The starting design was a 64-residue minibinder against bacterial pantothenate synthetase, with two helices lying across the enzyme and a C-terminal tail reaching into a pocket.

Target: MRIFKEIQSIQNWCKEQKVQGRKIGLVPTMGYLHEGHLELVREARKHCDIVVVSIFVNPTQFGVGEDFEVYPRDFQRDSSLLEREQVDAIFAPTAGEMYLPDFSSWVEVTGEITAKLCGASRPGHFRGVTTVCTKLFNICLPDLAFFGQKDAQQAMVLEKMVRDLNFPLQIIRVPIVREADGLAMSSRNVYLDAEDRKQALVLNQALEQAEKAIRDGERDAGRIKQLLQEIIGSSPRAEIDYAEIYDAYDLADIQQIDRKVLMALAVKFGKTRLIDNRLVEV

Starting binder: MTEEEKMLEGIKEDAEEKALDIRHFLREREGDKYTEEDFEKIFDYWYNFFYESYKKGIFFFDNR

Modelled complex:
Amino acid sequence: MRIFKEIQSIQNWCKEQKVQGRKIGLVPTMGYLHEGHLELVREARKHCDIVVVSIFVNPTQFGVGEDFEVYPRDFQRDSSLLEREQVDAIFAPTAGEMYLPDFSSWVEVTGEITAKLCGASRPGHFRGVTTVCTKLFNICLPDLAFFGQKDAQQAMVLEKMVRDLNFPLQIIRVPIVREADGLAMSSRNVYLDAEDRKQALVLNQALEQAEKAIRDGERDAGRIKQLLQEIIGSSPRAEIDYAEIYDAYDLADIQQIDRKVLMALAVKFGKTRLIDNRLVEV
Amino acid sequence: MTEEEKMLEGIKEDAEEKALDIRHFLREREGDKYTEEDFEKIFDYWYNFFYESYKKGIFFFDNR
Repeated sequence: MRIFKEIQSIQNWCKEQKVQGRKIGLVPTMGYLHEGHLELVREARKHCDIVVVSIFVNPTQFGVGEDFEVYPRDFQRDSSLLEREQVDAIFAPTAGEMYLPDFSSWVEVTGEITAKLCGASRPGHFRGVTTVCTKLFNICLPDLAFFGQKDAQQAMVLEKMVRDLNFPLQIIRVPIVREADGLAMSSRNVYLDAEDRKQALVLNQALEQAEKAIRDGERDAGRIKQLLQEIIGSSPRAEIDYAEIYDAYDLADIQQIDRKVLMALAVKFGKTRLIDNRLVEV
Repeated sequence: MTEEEKMLEGIKEDAEEKALDIRHFLREREGDKYTEEDFEKIFDYWYNFFYESYKKGIFFFDNR
């Protein structure tokens, strides 16, 4: 397994792989890998000749002068995990490697797909997502790029970008990996104290009950939204950021559930924000 | 709130979120190496790093 920190080095290496007719899979991350990330890597391994994992930001910028802290234990742990999964390369750049001081180029997806859910409370967020992913795609030259379904809006925005701008790659969504009790796996689950961890199960429970209501005949999207809010609101520690139901392809508003829909949740427990979602087809 | 004020609040929340993530991972996995004062310095460093990055529109992809 190779570790690259410089753009030109990995870009040249990836060009060489493509010249040899090899299919490249990219798994973008910020490190601190959990089983959900490893499922992305395993899926990439099944479909690609070369598997590249990006870890951006590289934590080696944290330190007190000398470079003896260049590889925090978490980076070494992440590298060991990826080596066992037979990853071919890690791209671990610094922010200064990725963005020059006078950086001023952006890729933006506009409209409802970026204005809703996380975009409603985070203006400009998806321009950052599409820009950094465009950079990673131009650097690593993937044929397939792998994203978890847990952040559904992010994956949808990237799919739209790839389609609209004719990127020569395909976005692959990997199903949500869950704990045994149904909580979506997240590096943030460890922030939850015992009571918050118990109450966090309400996200998946709300999605299950809302899905059941739809399968039992409920077709009013407003009533399903209200049901999600009522179930989550029964949890004293839960603070709803959003609980929504939209068209599954473009996040368009719906009144009647007569198509594939996405139910999407963001809920805070103290300072910990959890997200979850469910696709339902009638 | 103005659109600019709303953007800055979102940026502060994102920066806090990421800085808490890093501090917590280091605490859980390397907690014996750091004091509580060290964890406050770790948070302050990464909060400012993410906050200043996000103000410039520089983002870090999180495949959560």

On the binder's first helix, Glu13, Asp14, Glu17 and Asp21 formed salt bridges in the region of the target's Arg122 and Arg188. The second helix presented aromatic side chains to the target's Val57, Pro59 and Phe62, while the tail carried Phe59, Phe60 and Phe61 and ended in Asp62, Asn63 and Arg64. All structures and binding effects here, however plausible, were computed and never measured.

Engineered into the starting design, K6R+F60S was predicted to loosen binding greatly. Binder Lys6 had only grazed the target's Pro123, whereas Phe60 had rested against its Met30, Phe56, Val57 and Ala95. Serine is too small and polar to cover such a patch, making it the likelier culprit, but the mutant had no reliable pose to inspect.

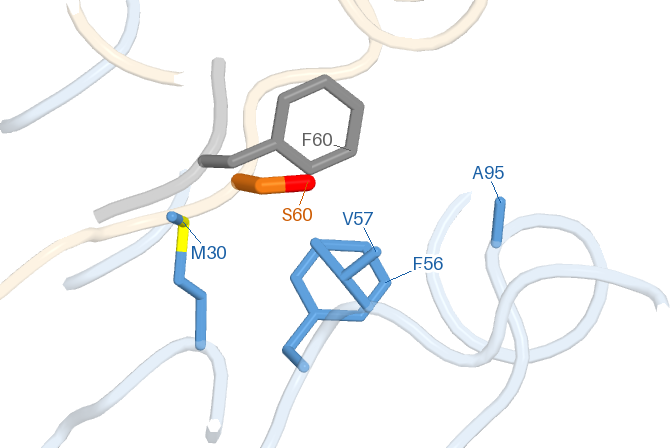
F60S beside target Met30, Phe56, Val57 and Ala95, with the old side chain gray, the new one orange and target residues blue. Throughout, dashed lines are the polar contacts of just the one model drawn; the discussion ignores those that don't recur across predictions.

Under F25D+R64H, predicted binding was essentially unaffected. On the first helix, Asp25 kept the contact with target Tyr32 and hydrogen bonded to target Ser187. At the tail's tip, His64 traded a salt bridge with target Asp151 for hydrogen bonds and removed a positive charge near target Arg188. These exchanges may have balanced out, and neither was kept.

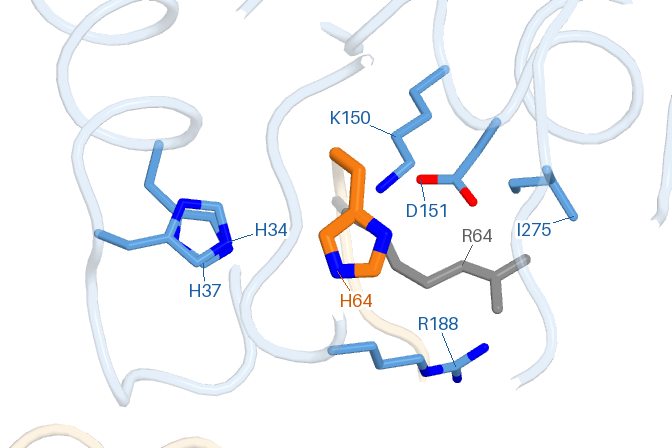
R64H with target Lys150, Asp151 and Arg188.

For the binder carrying R29Y+Y45T+G57Q, the modelled association was strongly disfavored. Binder Arg29 had paired with target Asp74, Tyr45 had lain against target Phe62, and Gly57 had skimmed target Trp106 and Gly128. Threonine offers less surface than tyrosine, and glutamine might strain a loop built around glycine, but without a trustworthy pose the cause stayed open.

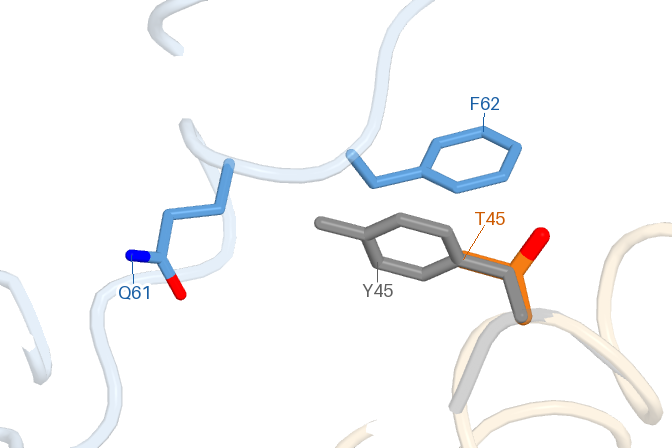
Y45T, laid onto the earlier design's pose, near target Gln61 and Phe62.

Once L26N+I58F was made, the binder was expected to grip about as tightly as before. Binder position 26 still only brushed target Asp74, and Phe58 in the tail met target Tyr99 as isoleucine had. The pose shifted, gaining some contacts and losing others, and the starting design remained the current lead.

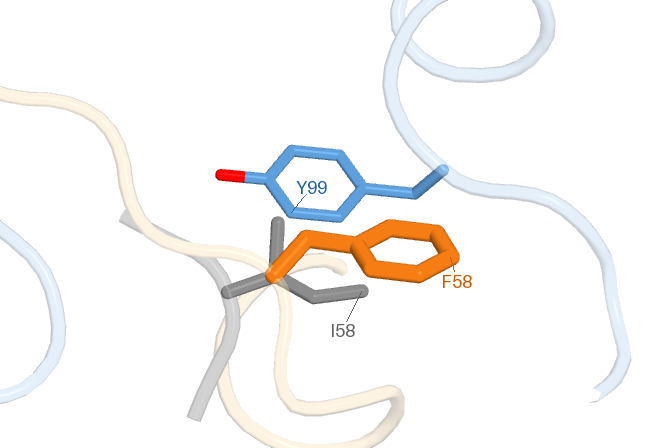
I58F next to target Tyr99.

Owing to L20I+E30H, the complex was predicted to strengthen. Both sites lay on the binder's first helix. Ile20 settled against target Tyr191, which leucine had hardly reached. His30 kept the contact with target Arg73, added Val70, and removed a negative charge from beside target Asp74. Closer packing and less repulsion could both have helped, and this mutant became the current lead.

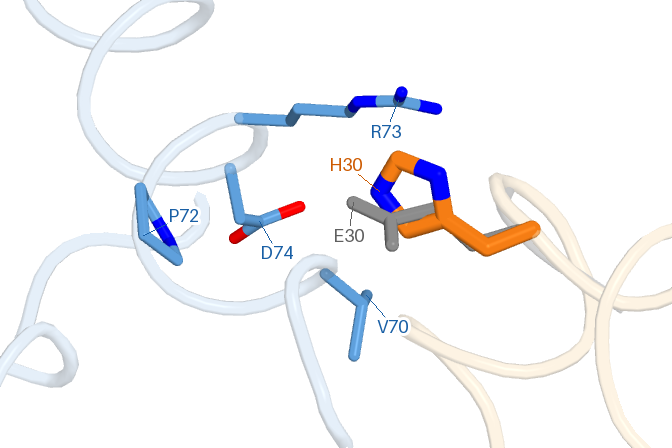
E30H among target Val70, Arg73 and Asp74.

Added to the current lead, F25H+R29Y+Y45F tightened predicted binding. Binder His25 stayed against target Tyr32 and hydrogen bonded to its backbone and to target Asp74, which phenylalanine's ring cannot do. Tyr29 gave up the Asp74 salt bridge but lay against target Arg77 without arginine's repulsion. On the second helix, Phe45 met target Pro59 and Phe62, where the lead's tyrosine had touched Val64. All three were carried forward, with no way to divide the credit. Evidently R29Y could be accommodated, despite its part in the earlier setback.

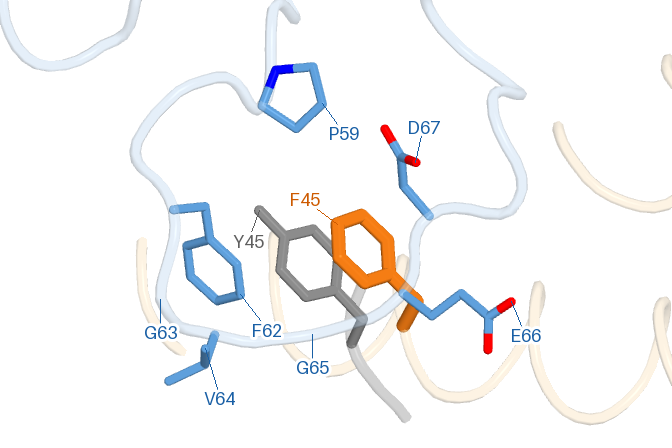
Y45F with target Pro59, Phe62 and Val64.

Under L26F+N63K, computed binding was far worse. Binder Phe26 kept leucine's contact with target Val70 and added Tyr32. In the tail, Asn63 had hydrogen bonded to the backbone of target Pro28, Phe146 and Gly148, and through its own backbone to His37. Lys63 merely leaned on target His37 and Leu40. A long, charged side chain probably could not replace a compact amide in that network.

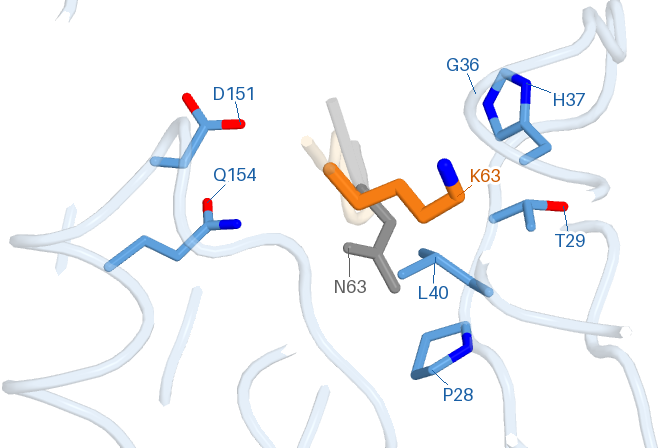
N63K near target Pro28, His37 and Leu40.

With E13H+E17R+F61A, the predicted association was heavily disfavored relative to the current lead, and no dependable pose emerged. Binder Glu13 had only weakly contacted target Arg122, but Glu17 had bridged Arg122 and Arg188, so reversing its charge invited repulsion. Phe61 had filled a pocket lined by target Pro28, Val129, Cys133, Phe147, Gln154 and Leu158, which alanine would leave largely empty. Either change could have been enough.

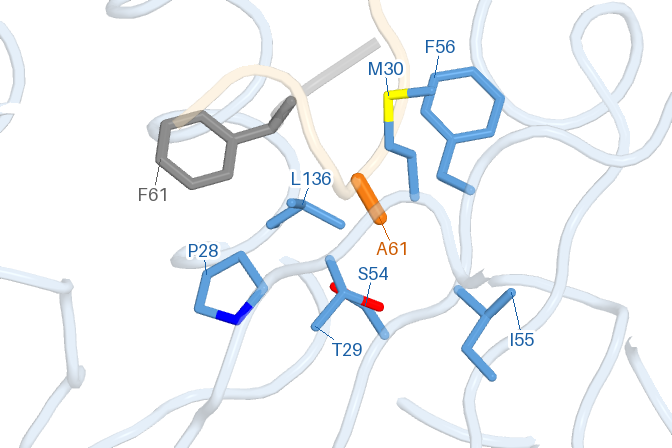
F61A, laid onto the earlier design's pose, near target Pro28, Thr29 and Met30.

Once W46F+R64Q was made, the modelled grip stayed about the same. On the binder's second helix, Trp46 had spanned target Tyr32, Val57, Pro59, Val70 and Tyr71, and phenylalanine retained only Val70. Gln64 lost the salt bridge to target Asp151, but escaped the repulsion from Arg188 and made a backbone hydrogen bond with Lys150. The current lead stood.

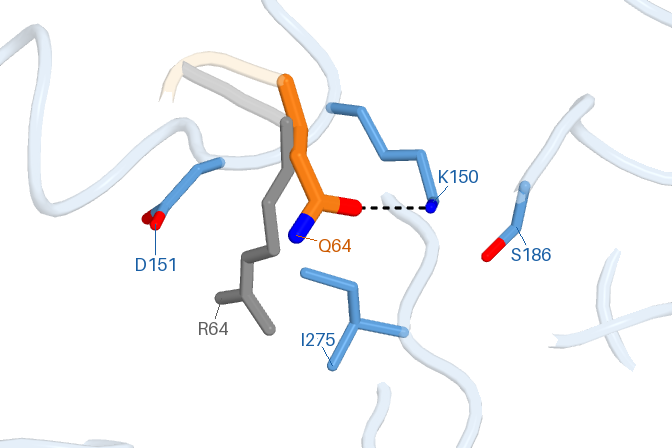
R64Q beside target Lys150 and Asp151.

Owing to F39L+W46F, the complex grew stronger in the prediction, and this mutant became the current lead. Binder position 39 had no lasting target contact with either side chain, and Phe46 touched just target Pro59 and Val70. Farther off, binder Met7 reached target Gly124 and Asp14 hydrogen bonded to target His125. The helices may have settled differently, but the contacts at the mutated sites did not explain the gain.

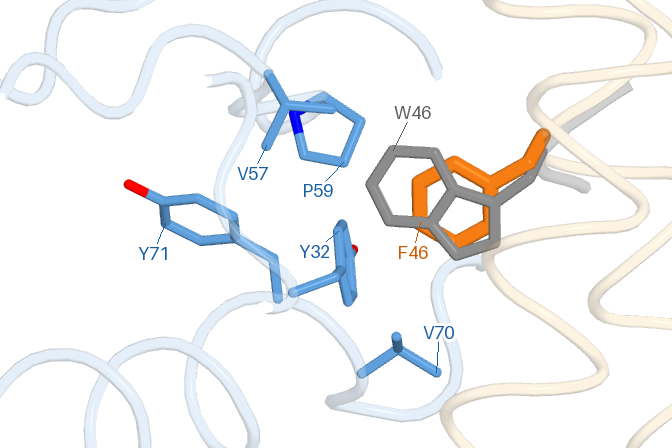
W46F with target Tyr32, Val57, Pro59, Val70 and Tyr71.

Engineered into the current lead, I22R+Y29W sharply loosened predicted binding. Binder Arg22 exchanged isoleucine's packing against target Tyr32 for a hydrogen bond to the backbone of target Met30. Trp29 spread from target Arg77 onto Tyr32 and Asp74, while binder His25 lost its hydrogen bond to Asp74. The larger side chains may have crowded an already well-fitted patch.

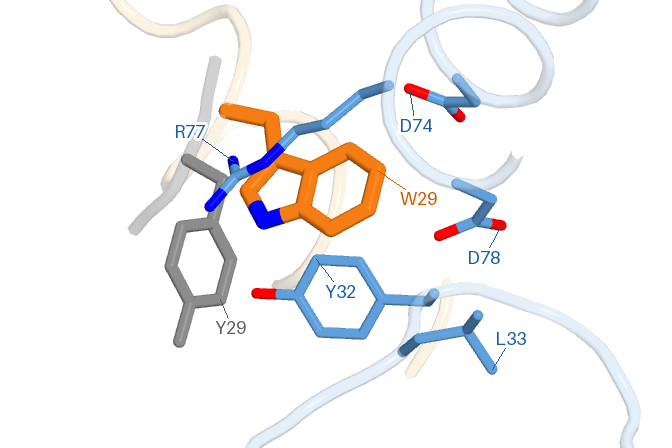
Y29W against target Tyr32, Asp74 and Arg77.

Under F59Y+R64Q, binding was computed to be worse. Binder Phe59 had nestled against target His125, Gly128 and Val129, with a backbone hydrogen bond to Tyr99. Tyrosine lost both that bond and the Val129 contact. Gln64 left target Asp151 for target His34. Since R64Q had appeared in a neutral mutant, the added hydroxyl at 59 seemed the likelier problem.

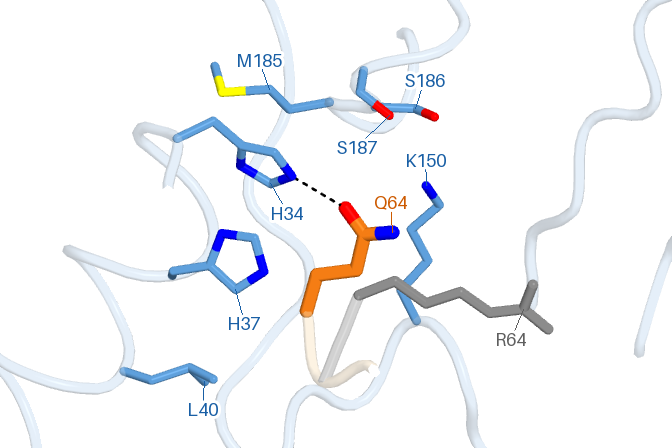
R64Q near target His34, His37 and Lys150.

For the binder carrying K12E+F59Y, the predicted association fell far behind the current lead's. Tyr59 again lost its links to target Tyr99 and Val129. Position 12 on the first helix made no persistent target contact as lysine or glutamate, yet nearby Glu13 lost its salt bridge to target Arg122, and binder Met7 left target Pro123 and Gly124. Extra negative charge may have unsettled this acidic helix.

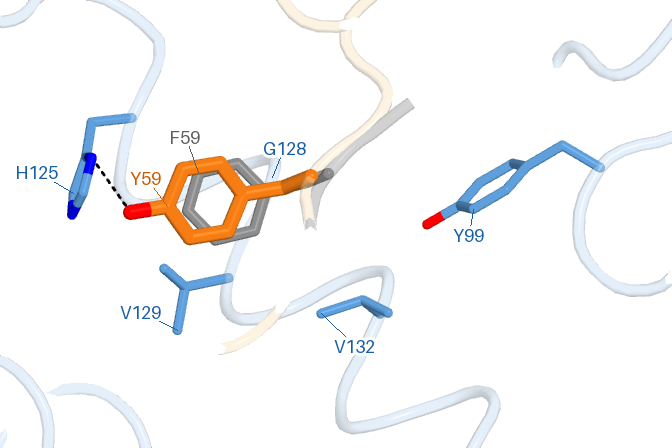
F59Y among target Tyr99, His125, Gly128 and Val129.

Once R23Q+F59Y+R64Q was made, the binder was expected to grip more loosely than the current lead. Binder position 23 stayed clear of the target, and Gln64 again swapped target Asp151 for His34. Tyr59 kept target Val129 this time and hydrogen bonded to His125, but still lacked the backbone bond to Tyr99. That recurring loss suggested that tyrosine sat less well here, although F59Y was never tested alone.

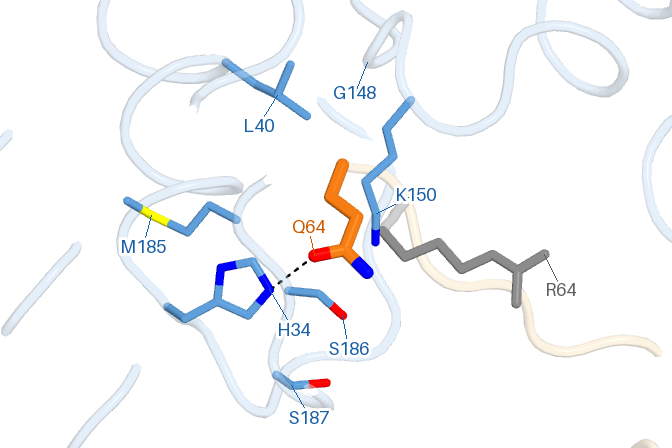
R64Q with target His34, Lys150 and Ser187.

Owing to K6R+H25F, the modelled complex weakened markedly. Binder Arg6, like lysine, scarcely touched target Pro123. Phe25 contacted target Tyr32, Asp74 and Arg77 but could not hydrogen bond to Asp74, and binder His30 lost its packing against Asp74 and Arg77. This suggested a need for polarity at 25, though K6R had now featured in two large drops and could not be cleared.

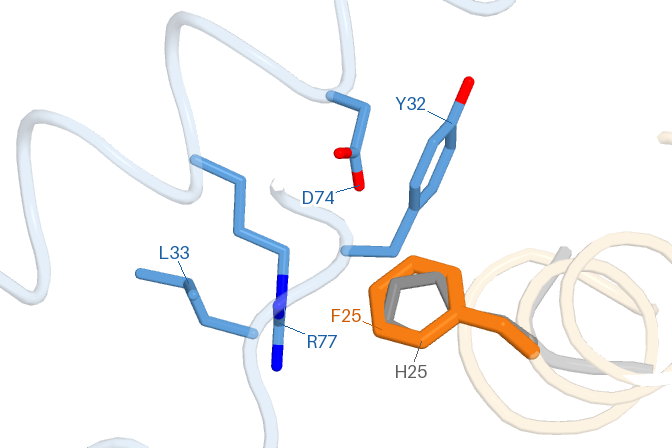
H25F beside target Tyr32, Asp74 and Arg77.

Introduced into the current lead, H25V+F49K loosened predicted binding. Binder Val25 retained target Tyr32 but also gave up the Asp74 hydrogen bond. On the second helix, Phe49 had covered target Val57, Pro59 and Phe62, whereas lysine only brushed Asn58. Losing either the polar bond or the hydrophobic cover could have accounted for the decline.

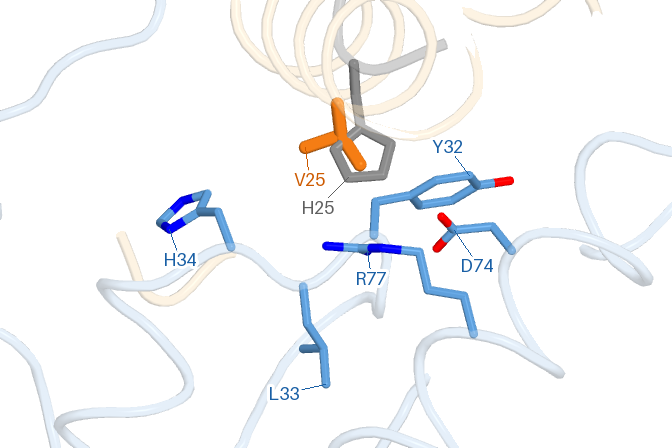
H25V near target Tyr32, Asp74 and Arg77.

The best design overall carried L20I+F25H+R29Y+E30H+F39L+Y45F+W46F. It was predicted to bind far better than the start, with a confidently modelled interface.

Final binder: MTEEEKMLEGIKEDAEEKAIDIRHHLREYHGDKYTEEDLEKIFDFFYNFFYESYKKGIFFFDNR

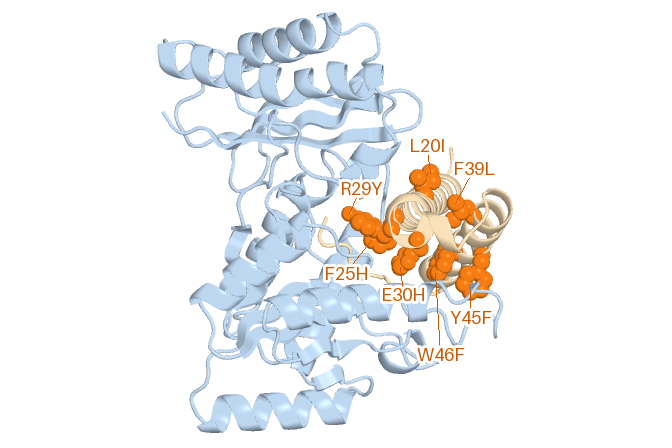
The whole final complex, with the target pale blue, the binder pale orange and side chains that differ from the start as orange spheres.

Although mutations were always tested in groups, the predictions favored an intact binder tail, with Phe59, Phe60 and Phe61 on hydrophobic surfaces and Asn63 bonded to the target's backbone. Position 64 appeared more forgiving. They also favored phenylalanines at binder positions 45, 46 and 49 over the target's Val57, Pro59, Phe62 and Val70.

On the first helix, the preferred pattern was acids facing target Arg122 and Arg188, and isoleucines at 20 and 22 against target Tyr191 and Tyr32. Near the target's mixed charges at Arg73, Asp74 and Arg77, His25, Tyr29 and His30 offered rings that could both pack and hydrogen bond. The changes to avoid, on these predictions, were shrinking the tail's phenylalanines, adding a hydroxyl at 59, placing positive charge at 17, 22, 49 or 63, enlarging 29 to tryptophan, and making 25 nonpolar again.